An arginine on a loop of the target holds the starting antibody in two ways, by a salt bridge from its side chain and a hydrogen bond from its backbone. The target is the molybdopterin synthase sulfur carrier subunit of Pyrenophora tritici-repentis, and the binder is an antibody Fv. All structures and binding effects here are predicted by computation, not measured in a laboratory.

Target sequence: MAPGKAPAGHFSILYFAAASTFTGKTSEHLPAPVRARHVFTMLEERYPGIGDKVLSSCAVTVNLEYVDIGEEDAEQQIEEGDEVAIIPPVSSG

Starting design: VH: QVQLVQSGAEVKKPGASVKVSCKASGYTDSYNFINWMRQAPGQGLEWMGWILNIEGSTTYADKFQGRVTFTLDTSISTAYMELSRLRSDDTAVYYCARDNLFTLALEYWGQGTLVTVSS VL: DVVMTQSPLSLPVTLGQPASISCRSSQSLLDDDDVSLLHWYLQKPGQSPQLLIYLASNRASGVPDRFSGSGSGTDFTLKISRVEAEDVGVYYCMQVMERPLTFGQGTKLEIK

Folding the sequences together gives this model.
Amino acid sequence: MAPGKAPAGHFSILYFAAASTFTGKTSEHLPAPVRARHVFTMLEERYPGIGDKVLSSCAVTVNLEYVDIGEEDAEQQIEEGDEVAIIPPVSSG
Amino acid sequence: QVQLVQSGAEVKKPGASVKVSCKASGYTDSYNFINWMRQAPGQGLEWMGWILNIEGSTTYADKFQGRVTFTLDTSISTAYMELSRLRSDDTAVYYCARDNLFTLALEYWGQGTLVTVSS
Amino acid sequence: DVVMTQSPLSLPVTLGQPASISCRSSQSLLDDDDVSLLHWYLQKPGQSPQLLIYLASNRASGVPDRFSGSGSGTDFTLKISRVEAEDVGVYYCMQVMERPLTFGQGTKLEIK
């Protein structure tokens, strides 16, 4: 059984921890293809304040590989069907 | 609010190219796809592809890959569709439409541009 | 390609009577959130298409409540509870699950 599908021309974005709390979602779909630097811009447009409150301290993966989406990997293409994860730091308990 | 105004009708010979413009007015500051469709006389709608506004990433339906190019001029809020190596069965009304990014519903449509290809 | 099949292709209706248009897809249009990625448009004579229903059942802004959409997955229905003269035109369903995006053949609604 194949996993769930994203709409045409979209990638899946997964929100963990504080990212999920801030967005009110565990996942959603965003347009592709798109350069990585635009992902944070789209998120800020949709969720004002997310940049400062959440994204500034997050790790980001693209298809389970860590990326520096805001700097060195800013020109990396996110493709239709890709999976991006927003992973804030986890408090030790 | 949002209006899409397309360039005027064109008459072309087989083998030529045509470039149709689609100028947006109103709001142009949010991410969305500009979709291109065509409709041959008396026929249904056919999706040709889209371009992500602001960012410029393009997707073409396979049928048109290699013959169609979408571009943007963000300074004048205008998208372009260029179709090359025209043939008579390219005669159609060409539409641009702005979608809703999250539903992909085509909320705003241009008025259409008739392109006639005849020898 | 996802094939969208509408029926009927021609729909003469007496003014004030209900109308029903079917749209069937060759594969499921459910996304991973179980949302059906199907939209309906009306193209009135001489005009560009206009959005009526998005995501199977949601009326677009300004669309009268006599229009309703239903269905899920592969089978969808557009209903008009009481047809008015301004409803004349060609109705298209469109899927946005997979590229290329595809439309049904159109259903021409005419007043009898």

Numbering runs sequentially along each chain, without an antibody numbering scheme. Binder residues are marked heavy or light; unmarked ones, such as that arginine, Arg35, are the target's. Each trial mutates the baseline, the best design so far, and is compared with it.

## Trial 1

What does heavy p.Phe33Met/light p.Met97Trp do to the starting design?

Result: The pair ranks higher and becomes the baseline. Heavy Met33 rests on Pro31, as the phenylalanine does. Light Trp97 keeps the packing against Lys5 and the backbone hydrogen bond with Ala8, and adds one from its backbone to Lys5. Elsewhere, heavy Ile54 and heavy Glu55 gain contacts with His38. Neither mutation can be credited alone.

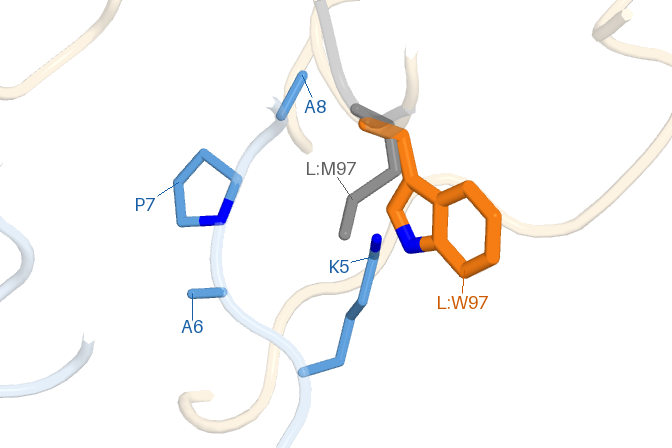
Light p.Met97Trp, with the old side chain gray, the new one orange, and target Lys5 to Ala8 blue. In every panel, a dashed line is a polar contact in that particular model; the text follows the consensus of the predictions, so the two can differ.

## Trial 2

How does heavy p.Tyr31Asp, in CDR-H1, fare?

Result: It ranks about level, so the baseline stays. Tyrosine lies against Met42 and Glu45 on the target's helix. Aspartate keeps the Met42 contact and bonds to Glu45 through its backbone, but brings like charges together. These effects may cancel.

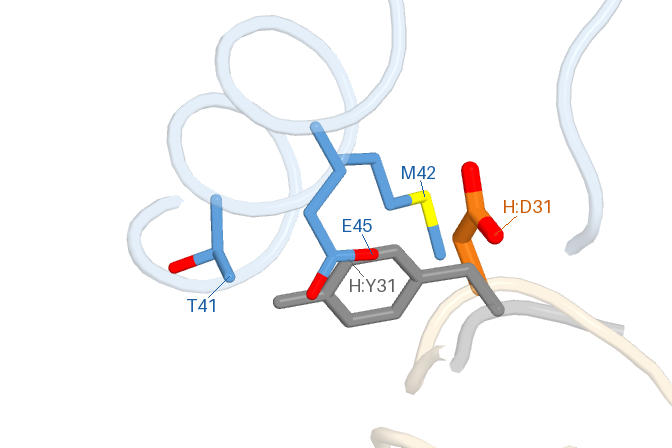
Heavy p.Tyr31Asp beside target Thr41, Met42 and Glu45.

## Trial 3

What follows from light p.Asp31Gln, in CDR-L1?

Result: The design ranks far lower and is dropped. The aspartate only grazes Lys5 and His29, and the glutamine variant cannot be placed reliably on the target. Such faint contacts do not explain so large a fall.

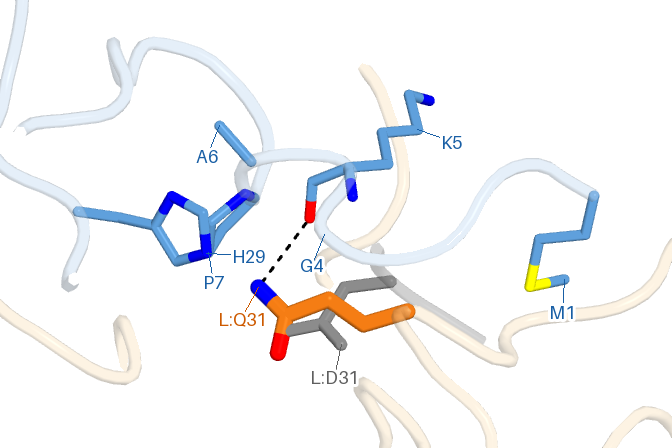
Light p.Asp31Gln near target Lys5, Pro7 and His29.

## Trial 4

What happens when heavy p.Trp50Val shrinks a CDR-H2 side chain?

Result: The ranking is essentially unchanged, and tryptophan stays. Its ring covers Ala8 and Gly9, whereas valine makes no lasting target contact. That packing appears dispensable here.

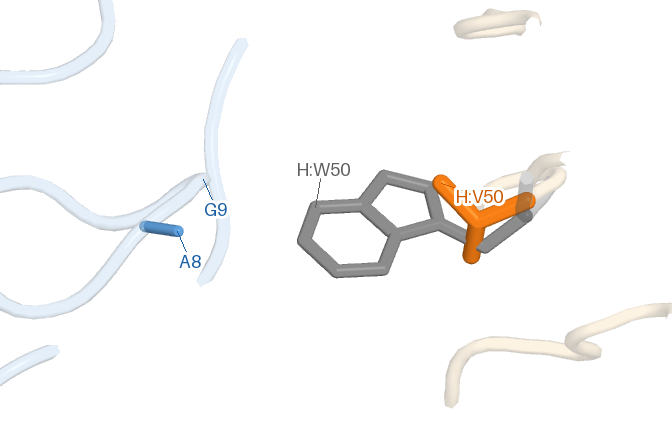
Heavy p.Trp50Val with target Ala8 and Gly9.

## Trial 5

How does heavy p.Leu104Phe, in CDR-H3, compare?

Result: Phenylalanine ranks higher and is carried forward. Leucine touches Ala8 and His10, while the ring spans Pro7, His10 and His29. A flat aromatic face probably suits this cluster of proline and histidine rings better than a branched chain does.

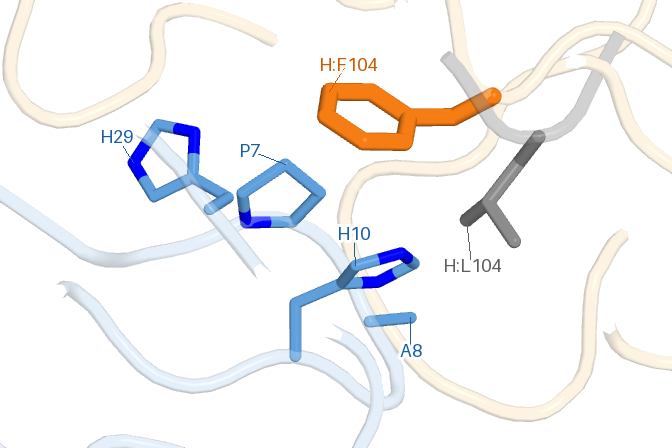
Heavy p.Leu104Phe among target Pro7, Ala8, His10 and His29.

## Trial 6

What comes of heavy p.Asp29Ser/p.Tyr31Gly, facing the helix?

Result: This design ranks higher, and both mutations join the baseline. Serine removes a negative charge near Glu45. Glycine gives up tyrosine's packing on Pro31, Met42 and Glu45 and its hydrogen bond to Arg46. Less repulsion or a less crowded loop could outweigh those losses, but the trial cannot separate the two.

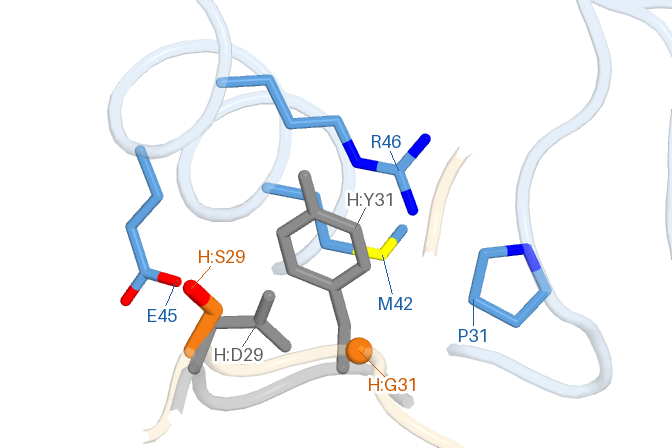
Heavy p.Asp29Ser/p.Tyr31Gly facing target Pro31, Met42, Glu45 and Arg46.

## Trial 7

Where does heavy p.Gly31Asp/p.Phe104Leu land?

Result: It ranks far lower and is not kept. Unlike glycine, heavy Asp31 presses on the helix and forms a salt bridge with Arg46, but it also sits near negative Glu45. Heavy Leu104 keeps Pro7 and His10 and loses His29. Repulsion and the missing ring may both contribute.

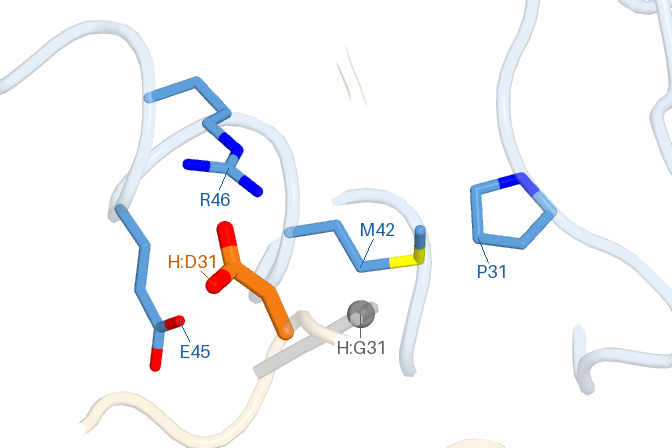
Heavy p.Gly31Asp with target Pro31, Met42, Glu45 and Arg46.

## Trial 8

What is the effect of heavy p.Ile54Leu/p.Phe102Lys?

Result: The pair ranks lower, leaving the baseline in place. In CDR-H2, heavy Ile54 touches His38 and Met42, while leucine reaches only Met42. In CDR-H3, lysine replaces a scarcely engaged phenylalanine and puts positive charge near Lys25. Either the altered shape or the repulsion could be responsible.

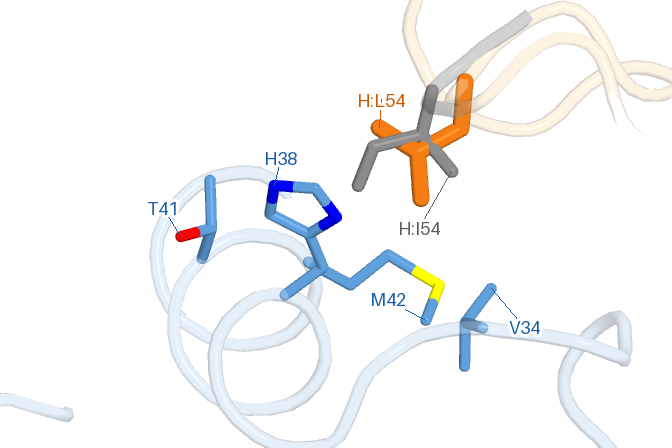
Heavy p.Ile54Leu beside target Val34, His38, Thr41 and Met42.

## Trial 9

How does light p.Asp32Ser perform?

Result: Serine ranks lower, so aspartate stays. Both lie along Gly4 and Lys5 and pair with the Lys5 backbone. Serine adds another bond to that backbone but loses aspartate's hydrogen bonds to Ser12 and His29. That loss plausibly explains the drop, even though light Asp31 now bonds to His29.

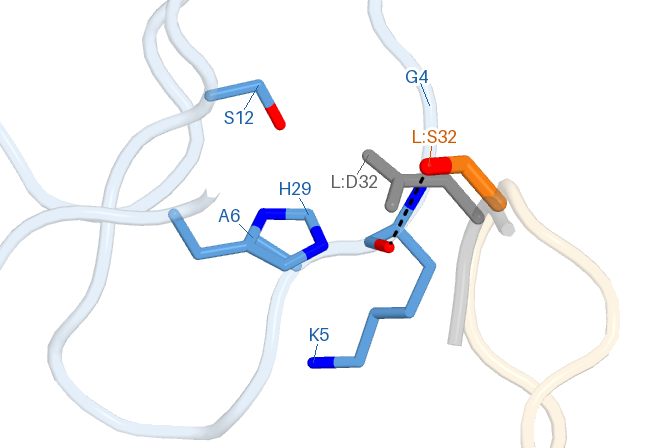
Light p.Asp32Ser with target Gly4, Lys5, Ser12 and His29.

## Trial 10

What does heavy p.Leu101Trp/light p.Glu98Leu bring?

Result: Together they rank lower and are set aside. Tryptophan extends leucine's Arg46 packing to Glu45 and bonds to Arg46 through its backbone. Light position 98 stays marginal but loses its charge near Lys5. The cost may lie elsewhere, as heavy Phe104 leaves Pro7 and light Asp32 loses its backbone pairing with Lys5.

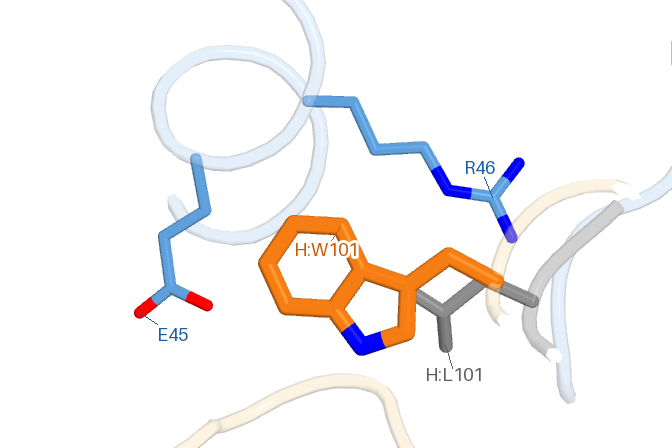
Heavy p.Leu101Trp next to target Glu45 and Arg46.

## Trial 11

How does heavy p.Leu101Pro/light p.Asp32Ser/light p.Trp97Met compare?

Result: It roughly ties with the baseline, which stands. Proline trades packing on Arg46 for a backbone hydrogen bond. Light Ser32 loses Ser12 but this time holds His29, perhaps limiting the cost. Light Met97 exchanges the backbone bond to Lys5 for contact with Pro7.

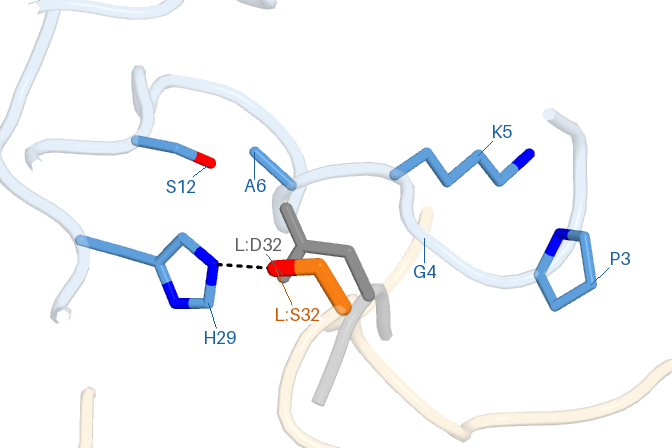
Light p.Asp32Ser near target Pro3 to Ala6, Ser12 and His29.

## Trial 12

What about heavy p.Leu101Glu/light p.Leu30Val/light p.Trp97Met?

Result: This combination ranks higher and becomes the baseline. Heavy Glu101 replaces packing on Arg46 with a backbone hydrogen bond; its charge may suit that arginine, though no salt bridge appears. Light Met97 again swaps a Lys5 bond for Pro7 packing, and light position 30 has no stable target contact before or after. Hydrogen bonds also form from heavy Ser29 to Glu45 and from light Asp33 to Ser27. No single mutation can claim the gain.

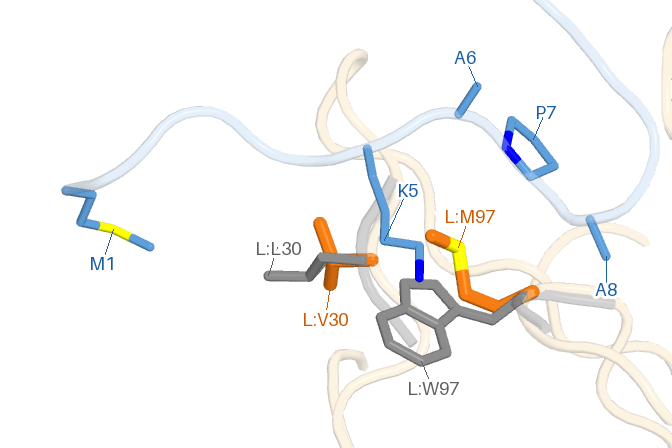
Light p.Leu30Val/p.Trp97Met with target Met1 and Lys5 to Ala8.

## Trial 13

What happens when light p.Arg99Gln removes a CDR-L3 charge?

Result: The design ranks about the same, and arginine remains. Its salt bridge with Glu80 becomes a hydrogen bond from glutamine, suggesting that a neutral polar partner suffices.

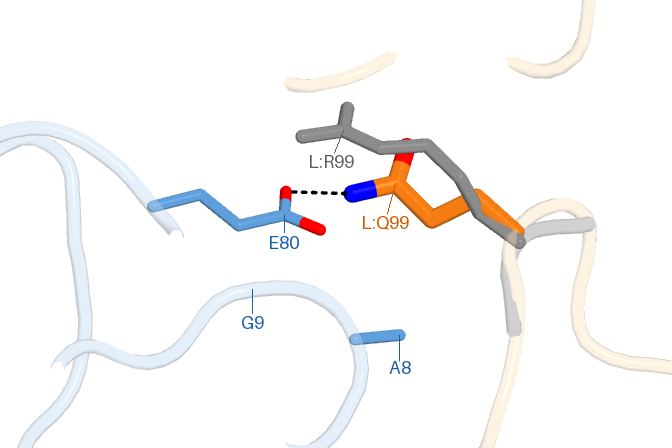
Light p.Arg99Gln with target Ala8, Gly9 and Glu80.

## Trial 14

How does heavy p.Phe102Asp/light p.Asp32Ser fare?

Result: It ranks on a par with the baseline and is not adopted. Heavy Asp102 replaces packing on Arg46 with salt bridges to Lys25 and Arg46, but approaches negative Glu28. Light Ser32 keeps the His29 bond while losing Ser12. Gains and losses may balance.

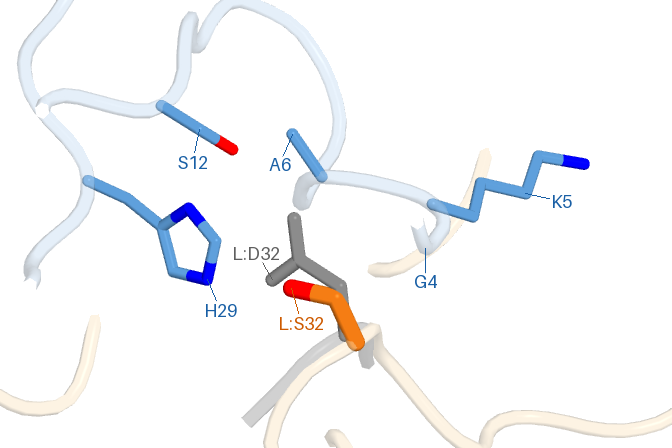
Light p.Asp32Ser beside target Gly4, Lys5, Ser12 and His29.

## Trial 15

Where does light p.Asp32Ser/p.Val96Thr place?

Result: The ranking hardly moves, and the baseline holds. Serine again bonds to His29 but not Ser12. Threonine, similar in shape to valine, likewise only brushes Pro7 and Ala8. New His29 bonds from light Asp31 and light Asp33 may compensate for the serine.

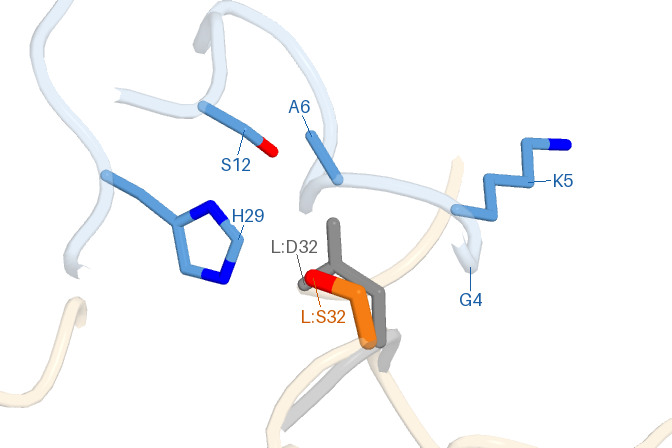
Light p.Asp32Ser among target Gly4 to Ala6, Ser12 and His29.

## Trial 16

What follows from heavy p.Ser30Thr/p.Phe104Tyr?

Result: The pair ranks about level and is not retained. Threonine preserves serine's hydrogen bonds to Glu45 and adds packing there. Tyrosine keeps the ring against Pro7 and His10 and bonds to His29. Both seem to conserve the useful chemistry, though their extra contacts bring no net gain.

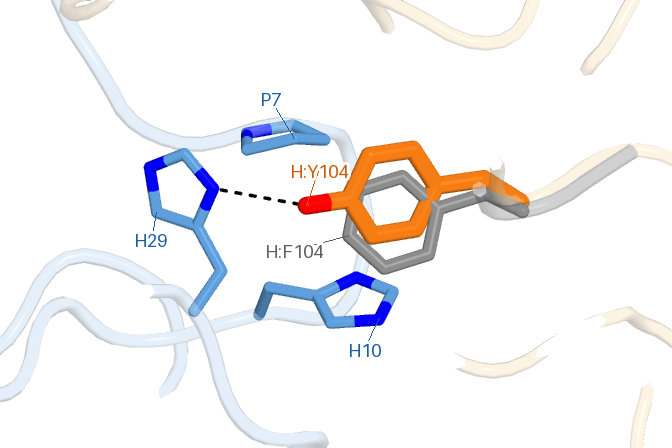
Heavy p.Phe104Tyr with target Pro7, His10 and His29.

## Trial 17

What does heavy p.Trp50Pro do?

Result: Proline ranks slightly lower, so tryptophan stays. Contact with Ala8 and Gly9 disappears. Since valine loses it without penalty on an earlier baseline, the small cost may reflect proline's constraint on the backbone.

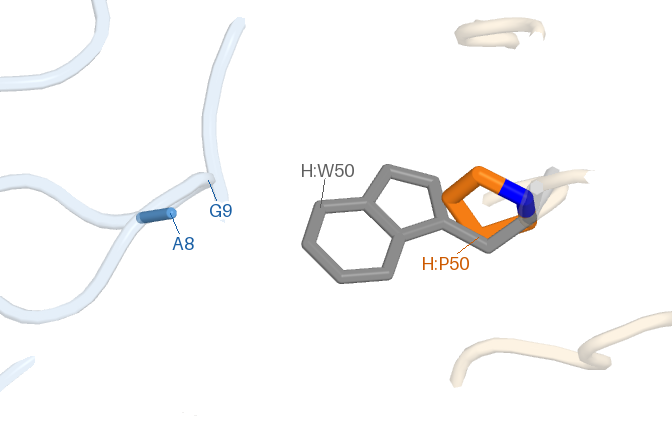
Heavy p.Trp50Pro near target Ala8 and Gly9.

## Trial 18

How does heavy p.Trp50Tyr/heavy p.Glu55Ile/light p.Val96Tyr perform?

Result: It ranks lower and is discarded. Heavy Tyr50 keeps Gly9, leaves Ala8 and bonds to the Ala32 backbone, while light Tyr96 engages Ala8 more closely than valine. Heavy Ile55 touches Val34 and Met42 but cannot make glutamate's salt bridge with Arg35 or its hydrogen bonds to Arg35 and His38. Losing that network is a plausible cause, though it is not tested alone.

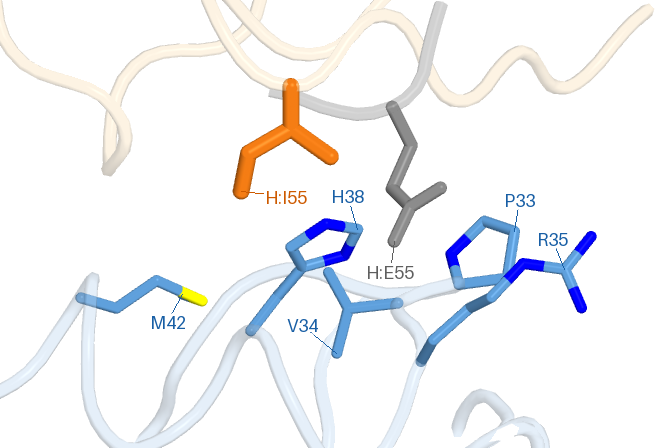
Heavy p.Glu55Ile beside target Val34, Arg35, His38 and Met42.

## Trial 19

What comes of heavy p.Gly31Trp/heavy p.Ile54Tyr/light p.Asp33Tyr?

Result: The design ranks far lower, and the baseline stays. Tryptophan spreads over the helix that glycine only skims. Heavy Tyr54 bonds to His38 but gives up Thr41 and Met42. Light Tyr33 trades the Ser27 hydrogen bond for wider packing on the strands. Heavy Ser30, heavy Leu52 and heavy Glu55 each lose some contact, suggesting that the bulky rings disturb their neighbors.

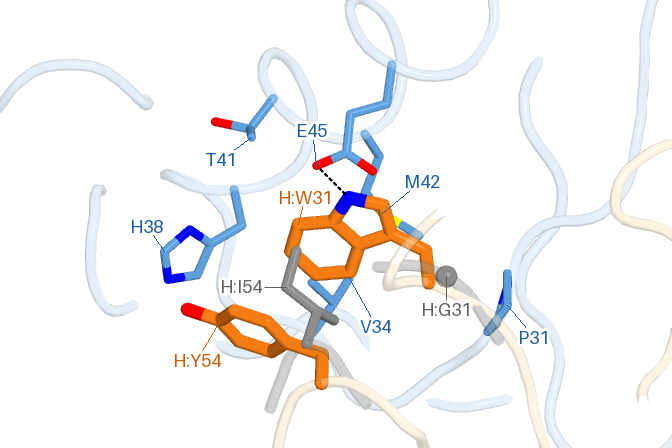
Heavy p.Gly31Trp/p.Ile54Tyr against target His38, Thr41, Met42 and Glu45.

## What the target wants

The best design comes from trial 12. It carries heavy p.Asp29Ser/p.Tyr31Gly/p.Phe33Met/p.Leu101Glu/p.Leu104Phe and light p.Leu30Val, ranks far higher than the start, and has a confidently predicted interface.

Final design: VH: QVQLVQSGAEVKKPGASVKVSCKASGYTSSGNMINWMRQAPGQGLEWMGWILNIEGSTTYADKFQGRVTFTLDTSISTAYMELSRLRSDDTAVYYCARDNEFTFALEYWGQGTLVTVSS VL: DVVMTQSPLSLPVTLGQPASISCRSSQSLVDDDDVSLLHWYLQKPGQSPQLLIYLASNRASGVPDRFSGSGSGTDFTLKISRVEAEDVGVYYCMQVMERPLTFGQGTKLEIK

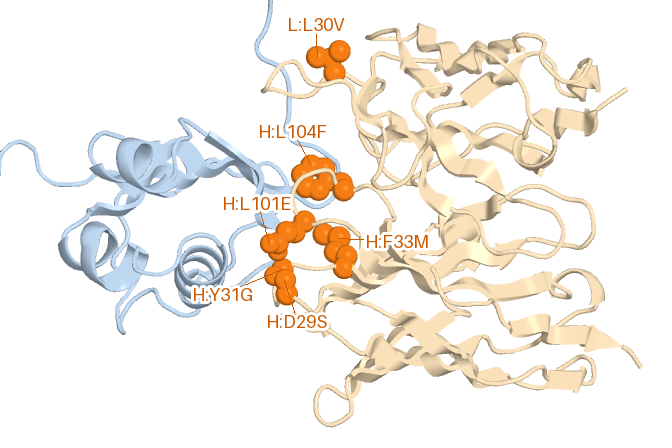
The final complex, with the target pale blue, the binder pale orange, and side chains that differ from the start as orange spheres.

The predictions favor an aromatic ring at heavy 104, against Pro7 and His10, and aspartates at light 31 and light 32, the latter bonding to Ser12 and His29. Single mutations support these choices. Combined mutations point less firmly to glutamate at heavy 55 for Arg35 and His38, isoleucine at heavy 54 on the helix, and small, uncharged residues at heavy 29 and heavy 31 near Glu45. Heavy 50 tolerates valine, and light 99 tolerates glutamine.

The predictions lean against like charges beside Glu45 or Lys25 without compensation, against loading the contact loops with several large rings at once, and against trading polar networks for hydrophobic contact. On this target, touching more surface does not by itself improve predicted binding.